# Editing a nanobody against a *Murinocardiopsis flavida* regulatory protein

Our target was a regulatory protein from *Murinocardiopsis flavida*, possibly a single domain of it.

Target sequence: MRFPVDVSALTFRVAVPPREVLDFESGKPKTRADGTAQWRVGLMAMDGSEAELIRVNVPGPVTLAADESVSVVGMSCLHWSMGDRSGMSFSADRIAAAKPAASSGSASGGAK

Starting nanobody: QVQLVESGGGLVQAGGSLRLSCAASGFTISNSFLYWYRQAPGKEREWVAAIYSEEGDIRYADSVKGRFTISRDNAKNTVYLQMNSLKPEDTAVYYCNVFRRLAPRRFREYWGQGTQVTVSA

Modelled complex:
Amino acid sequence: MRFPVDVSALTFRVAVPPREVLDFESGKPKTRADGTAQWRVGLMAMDGSEAELIRVNVPGPVTLAADESVSVVGMSCLHWSMGDRSGMSFSADRIAAAKPAASSGSASGGAK
Amino acid sequence: QVQLVESGGGLVQAGGSLRLSCAASGFTISNSFLYWYRQAPGKEREWVAAIYSEEGDIRYADSVKGRFTISRDNAKNTVYLQMNSLKPEDTAVYYCNVFRRLAPRRFREYWGQGTQVTVSA
Repeated sequence: MRFPVDVSALTFRVAVPPREVLDFESGKPKTRADGTAQWRVGLMAMDGSEAELIRVNVPGPVTLAADESVSVVGMSCLHWSMGDRSGMSFSADRIAAAKPAASSGSASGGAK
Repeated sequence: QVQLVESGGGLVQAGGSLRLSCAASGFTISNSFLYWYRQAPGKEREWVAAIYSEEGDIRYADSVKGRFTISRDNAKNTVYLQMNSLKPEDTAVYYCNVFRRLAPRRFREYWGQGTQVTVSA
């Protein structure tokens, strides 16, 4: 079952840059049901200095810097089960560079 | 107390080499995500290299591929950045960045103070 994920209390940083997903057996690009390429981004989902690494599937191609804050639109989590094994798979409709605060007009944290 | 202390920066001629070190204390780096970033004067910080803890996968920014090597020594609890064939555009403050693993998927972010690298023409 797929669950929508509320991300409004979190911030995200790119931990693993976007990479095209390849089909394990054929070695060819994996496509989504609508025919678009599947890409994967490693994000640190952050609450202050605490973080959780999640791998997020997204339609691609996607270009993101490794240190940039990003916005995530339409995040969902698929809970899958196969016999005694289960897991979670994250997806998003879109991942893009986050807008800076209107008053600053810049990503002041980018200097860190 | 967790600390990251970078060292090994300095002045070097173009074409030269430097080895940066990031000594960690207060935790073990063996299962952490390990990064090097850099920031040149007047520019935004940019990612340079990473070791991903889950598979030990290593990645580099395109601008440094083939010239820089990230590594770790778990016995010394230290991350390295070997920088070869240095260019003036590599001039920056280099930062060690670590996501310390607290639990299987939970991390805490830490930054070092930075070390200056200056490459003269």

Every structure and outcome I'll describe was computed, and none was measured in an experiment.

## 1. Positions 33 and 109

We began with two binder edits, numbered sequentially along the chain: F to W at position 33 in CDR1, and E to Q at position 109 in CDR3. F33 had rested on target M44 and L53. E109 had a salt bridge to target R13 and a backbone hydrogen bond to target S49.

The predicted effect on binding was positive, and this design became the reference, our best so far. W33 lay against target A15 and M44. Q109 lost the salt bridge but kept the backbone bond, leaned on target S49 and hydrogen-bonded to the backbone of target G48. This step alone couldn't divide the credit.

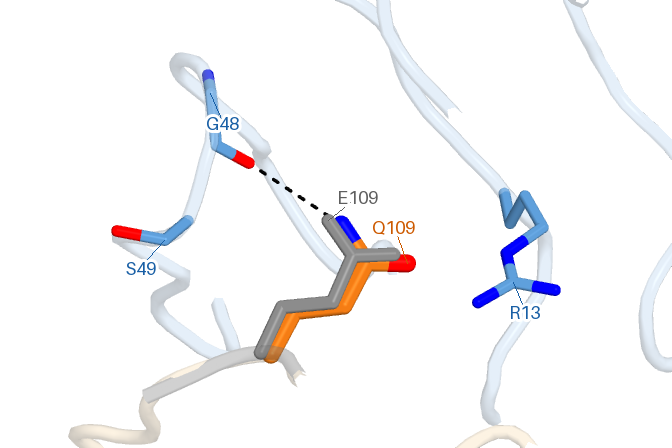
E to Q at position 109, with the old binder laid onto the new pose: old side chain gray, new one orange, and target R13, G48 and S49 blue. In every panel, a dashed line is a polar contact in that particular model; the text goes by what most predictions agree on, which may be fewer bonds.

## 2. Position 106

Next came R to Y at position 106, in CDR3, where the arginine had touched target E52.

I'd call this a heavy loser for predicted binding. The tyrosine couldn't be placed reliably, so I can only suggest that a positive side chain suited that acidic neighbor better.

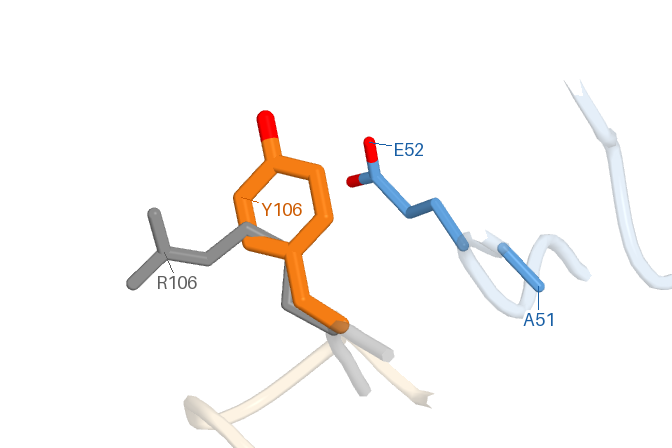
R to Y at position 106, with target A51 and E52.

## 3. Position 52

In CDR2 we had Y to T at position 52. In the reference, this tyrosine made no consistent contact with the target.

Bearing threonine, the binder was predicted to bind much more strongly, and it became the reference. T52 made no lasting contact either, so direct contacts didn't explain the gain.

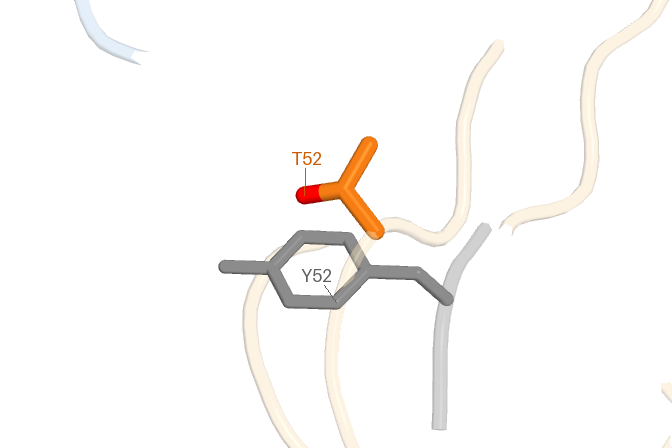
Y to T at position 52, with no target residue close enough to draw.

## 4. Positions 99 and 107

Two CDR3 edits came together: F to L at position 99 and F to L at position 107. F99 had touched target R13, M44, M46 and A51. F107 had sat on target M44 and A51, with a backbone bond to the latter.

After these edits, the modelled binder held on far more loosely than the reference. L99 reached only target M44, while L107 touched target M44 and L53 and kept its backbone bond. Leucines probably covered this methionine-rich patch less fully than broad rings, though neither edit was tested alone.

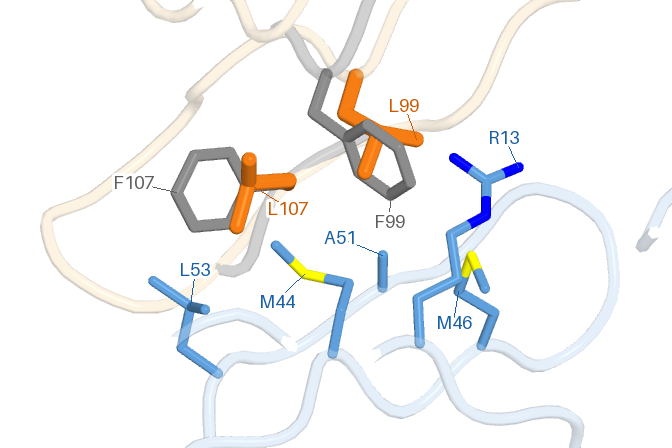
F to L at positions 99 and 107, with target R13, M44, M46, A51 and L53.

## 5. Position 35

Y to F at position 35 removed the hydroxyl from a CDR1 residue that lay against target D67.

This went down as strongly unfavorable for predicted binding. F35 still touched target D67, but the binder shifted. Perhaps the hydroxyl had helped set its orientation.

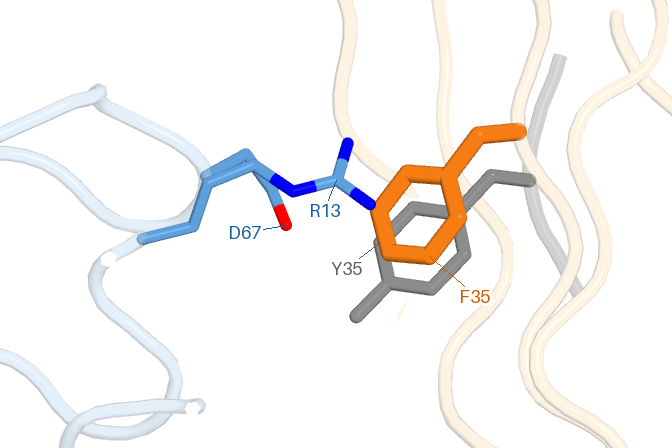
Y to F at position 35, with target R13 and D67.

## 6. Position 109

Q to E at position 109 restored the starting residue. The glutamine had hydrogen-bonded to target R13 and the backbones of target G48 and S49.

The computed effect on binding was sharply negative. E109 kept only the contacts with target S49. An amide can donate hydrogen bonds where a carboxylate cannot, which likely mattered beside this target loop.

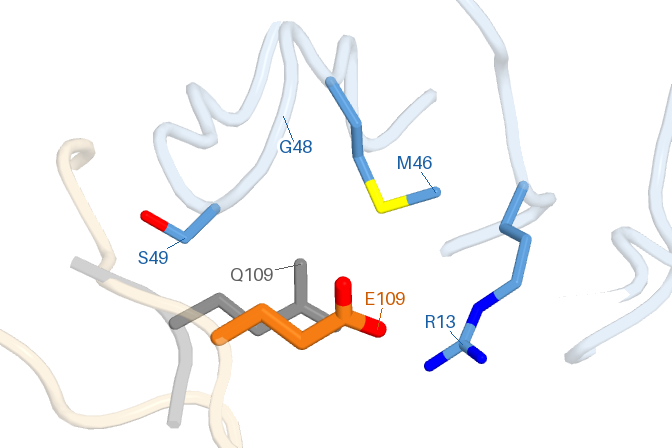
Q to E at position 109, with target R13, M46, G48 and S49.

## 7. Position 103

Then came A to S at position 103, a CDR3 site with no regular partner on the target.

I'd call this a winner for predicted binding, and it became the reference. Serine found no partner either, but binder R106 now rested against target E52. The benefit may have been indirect, through the loop's shape.

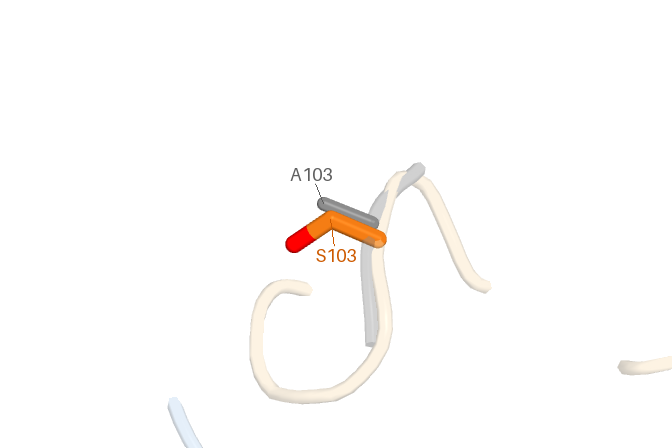
A to S at position 103, with no target residue close enough to draw.

## 8. Position 35

We returned to CDR1 with Y to N at position 35. By now the tyrosine lay against target R13.

Bearing asparagine, the binder was expected to bind far less strongly. N35 had no stable contact. Binder Y110 picked up target K112, but binder W33, R59 and N97 lost their links to target L53, D67 and R13, respectively. The tyrosine seemed to support the surrounding interface.

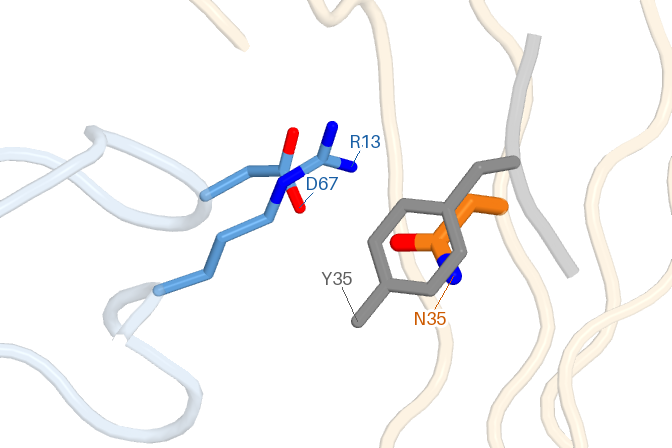
Y to N at position 35, with target R13 and D67.

## 9. Position 107

F to I at position 107 put a branched side chain where the ring had met target M44 and A51.

After this edit, the predicted grip was much looser than the reference's. Isoleucine's placement was too uncertain to read contacts from, but the result suggested a preference for phenylalanine's flat shape.

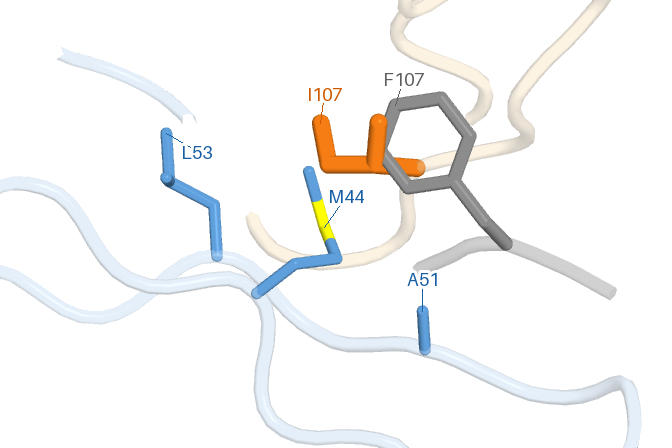
F to I at position 107, with target M44, A51 and L53.

## 10. Position 105

Next was R to N at position 105, in CDR3. The arginine had a backbone-to-backbone hydrogen bond with target L53 and sat near another positive charge, target R55.

The predicted effect on binding came out as essentially null, so the reference stayed. N105 kept the bond and also leaned on target L53. Removing the like charge apparently bought little.

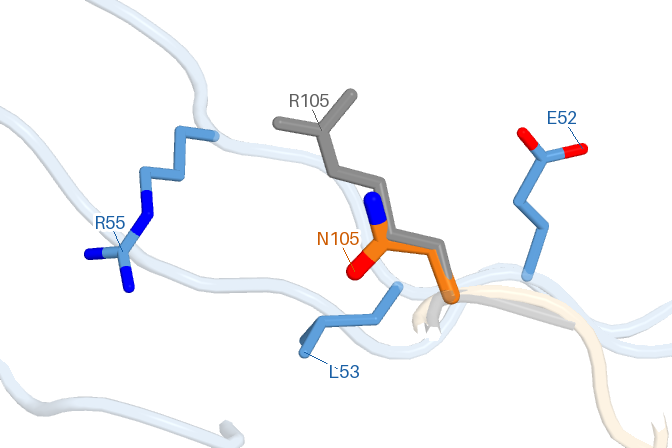
R to N at position 105, with target E52, L53 and R55.

## 11. Positions 55 and 109

This step paired E to K at position 55, in CDR2, with Q to E at position 109. Binder E55 had no persistent contact, while Q109 engaged target G48 and S49.

The modelled effect on binding was strongly negative. K55 found no partner. E109 lost the bond to target G48 but formed a salt bridge with target R13, and binder R108 formed another with target E50. Notice that two new salt bridges weren't enough. Given step 6, I suspect the loss of glutamine, though the lysine may have contributed.

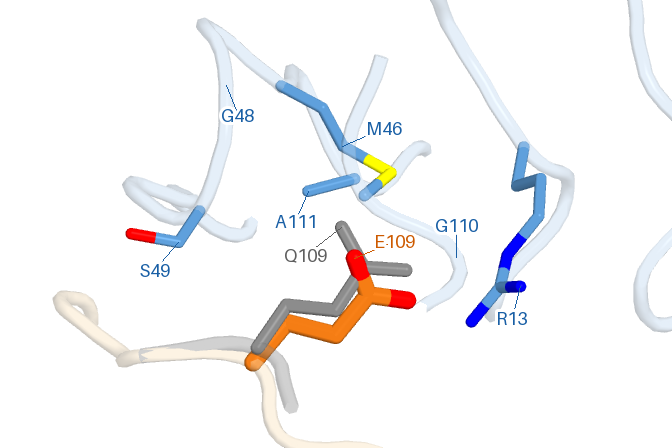
Q to E at position 109, with target residues including R13, M46, G48 and S49.

## 12. Positions 52 and 109

Here T to Y at position 52 came with Q to G at position 109. T52 had no settled contact, and Q109 was bonded to the backbones of target G48 and S49.

I'd call the pair a loser for predicted binding, by a wide margin. Neither new residue could be positioned with confidence. Undoing step 3 and removing the amide could each have hurt.

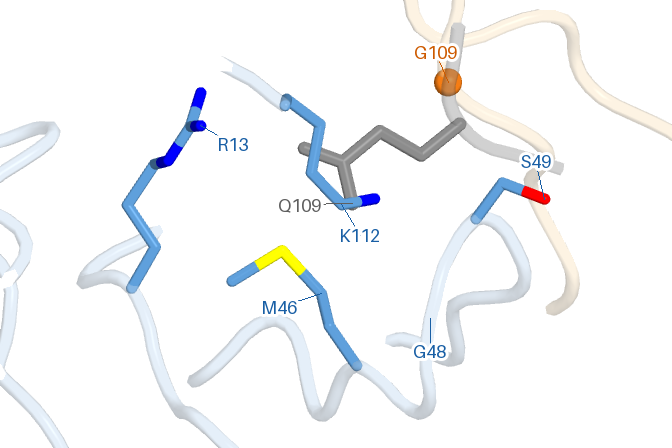
Q to G at position 109, with target residues including R13, M46, G48 and S49.

## 13. Position 105

R to K at position 105 kept a positive charge on the residue that bonded to target L53, near target R55.

Bearing lysine, the binder was predicted to bind with roughly unchanged strength, and the edit wasn't kept. The backbone bond survived, presumably because it needed no particular side chain.

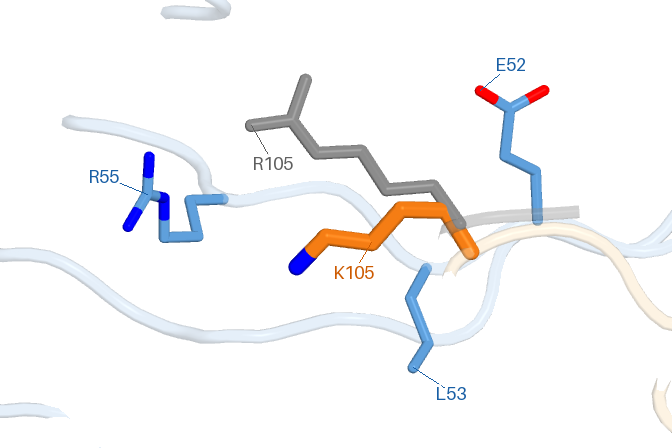
R to K at position 105, with target E52, L53 and R55.

## 14. Position 105

R to F at position 105 swapped that same arginine, beside target L53 and R55, for a hydrophobic ring.

After this edit, the modelled binder held on about as tightly as the reference, which stood. F105 kept the backbone bond and rested on target L53. Polar, charged and aromatic residues had now fared alike, suggesting that the backbone did the work.

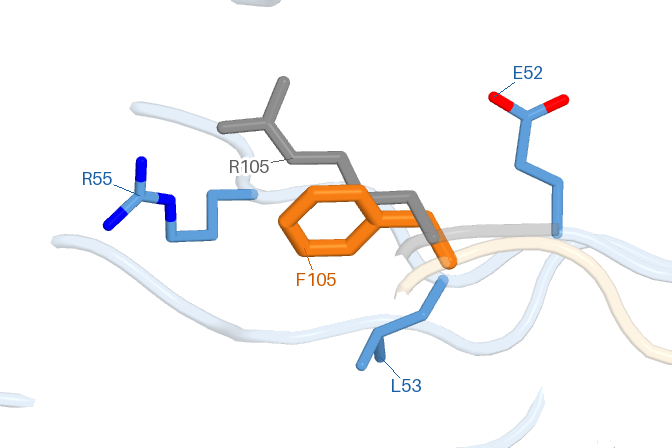
R to F at position 105, with target E52, L53 and R55.

## 15. Position 107

F to W at position 107 enlarged the ring lying on target M44 and A51.

This registered as unfavorable for predicted binding, though less severely than isoleucine. W107 kept the same contacts, but the binder moved. Its R105 gained a salt bridge to target E52, its R106 left that residue, and its R108 met target E50. Accommodating the larger ring may have cost some overall fit.

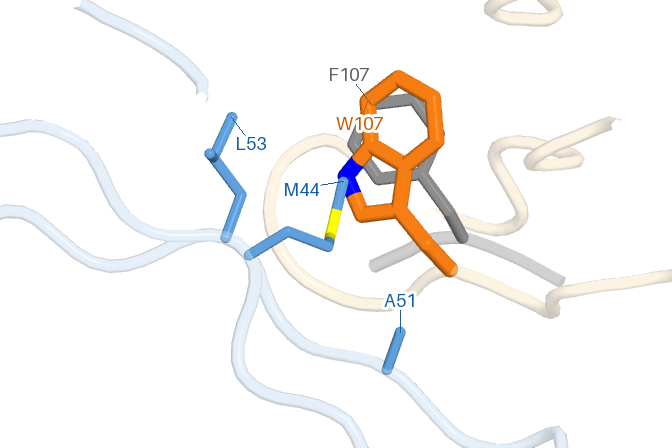
F to W at position 107, with target M44, A51 and L53.

## 16. Position 35

Y to S at position 35 put a small hydroxyl-bearing residue where tyrosine had met target R13.

The predicted effect on binding was heavily negative. S35 only grazed target D67, and the binder shifted. Its R108 gained a salt bridge to target E50, but its W33, R59 and R106 lost target L53, D67 and E52, respectively. Taken with phenylalanine and asparagine, this implied that both ring and hydroxyl mattered.

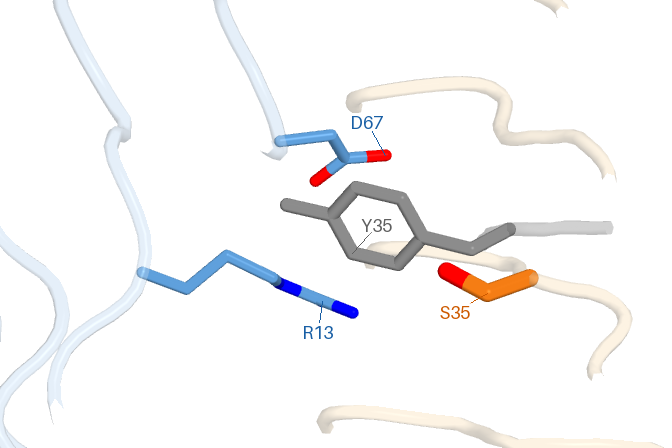
Y to S at position 35, with target R13 and D67.

## What the predictions favored

The best design came from step 7. It carried F to W at position 33, Y to T at position 52, A to S at position 103 and E to Q at position 109. Its predicted binding was far better than the starting nanobody's, with moderate confidence in the interface.

Final sequence: QVQLVESGGGLVQAGGSLRLSCAASGFTISNSWLYWYRQAPGKEREWVAAITSEEGDIRYADSVKGRFTISRDNAKNTVYLQMNSLKPEDTAVYYCNVFRRLSPRRFRQYWGQGTQVTVSA

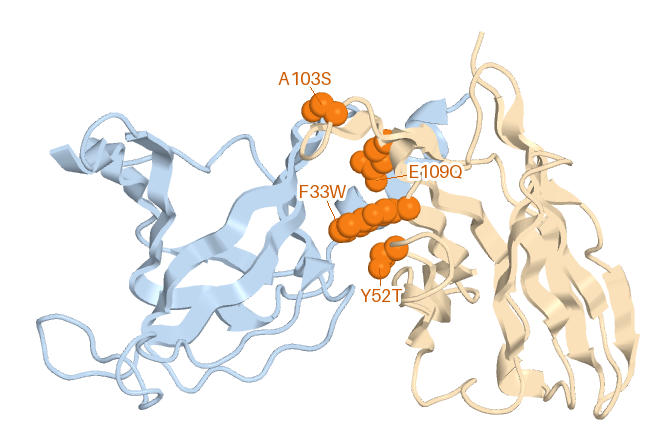
The whole final complex, with the target pale blue, the binder pale orange and side chains that differ from the start as orange spheres.

So what did this target want? The predictions favored aromatic cover around target M44, supplied by binder W33, F99 and F107, although only F107 was tested alone. They favored tyrosine at binder position 35, against target R13, and glutamine at 109, beside target G48 and S49. Binder positions 105, 107 and 109 paired their backbones with target L53, A51 and S49, and 105 tolerated every side chain tried. Away from direct contact, binder T52 and S103 were preferred.

On these predictions, I'd avoid replacing binder Y35, trading the CDR3 phenylalanines for aliphatic residues, enlarging F107 or putting tyrosine at 106. I'd also avoid glutamate at 109, even when it offers a salt bridge.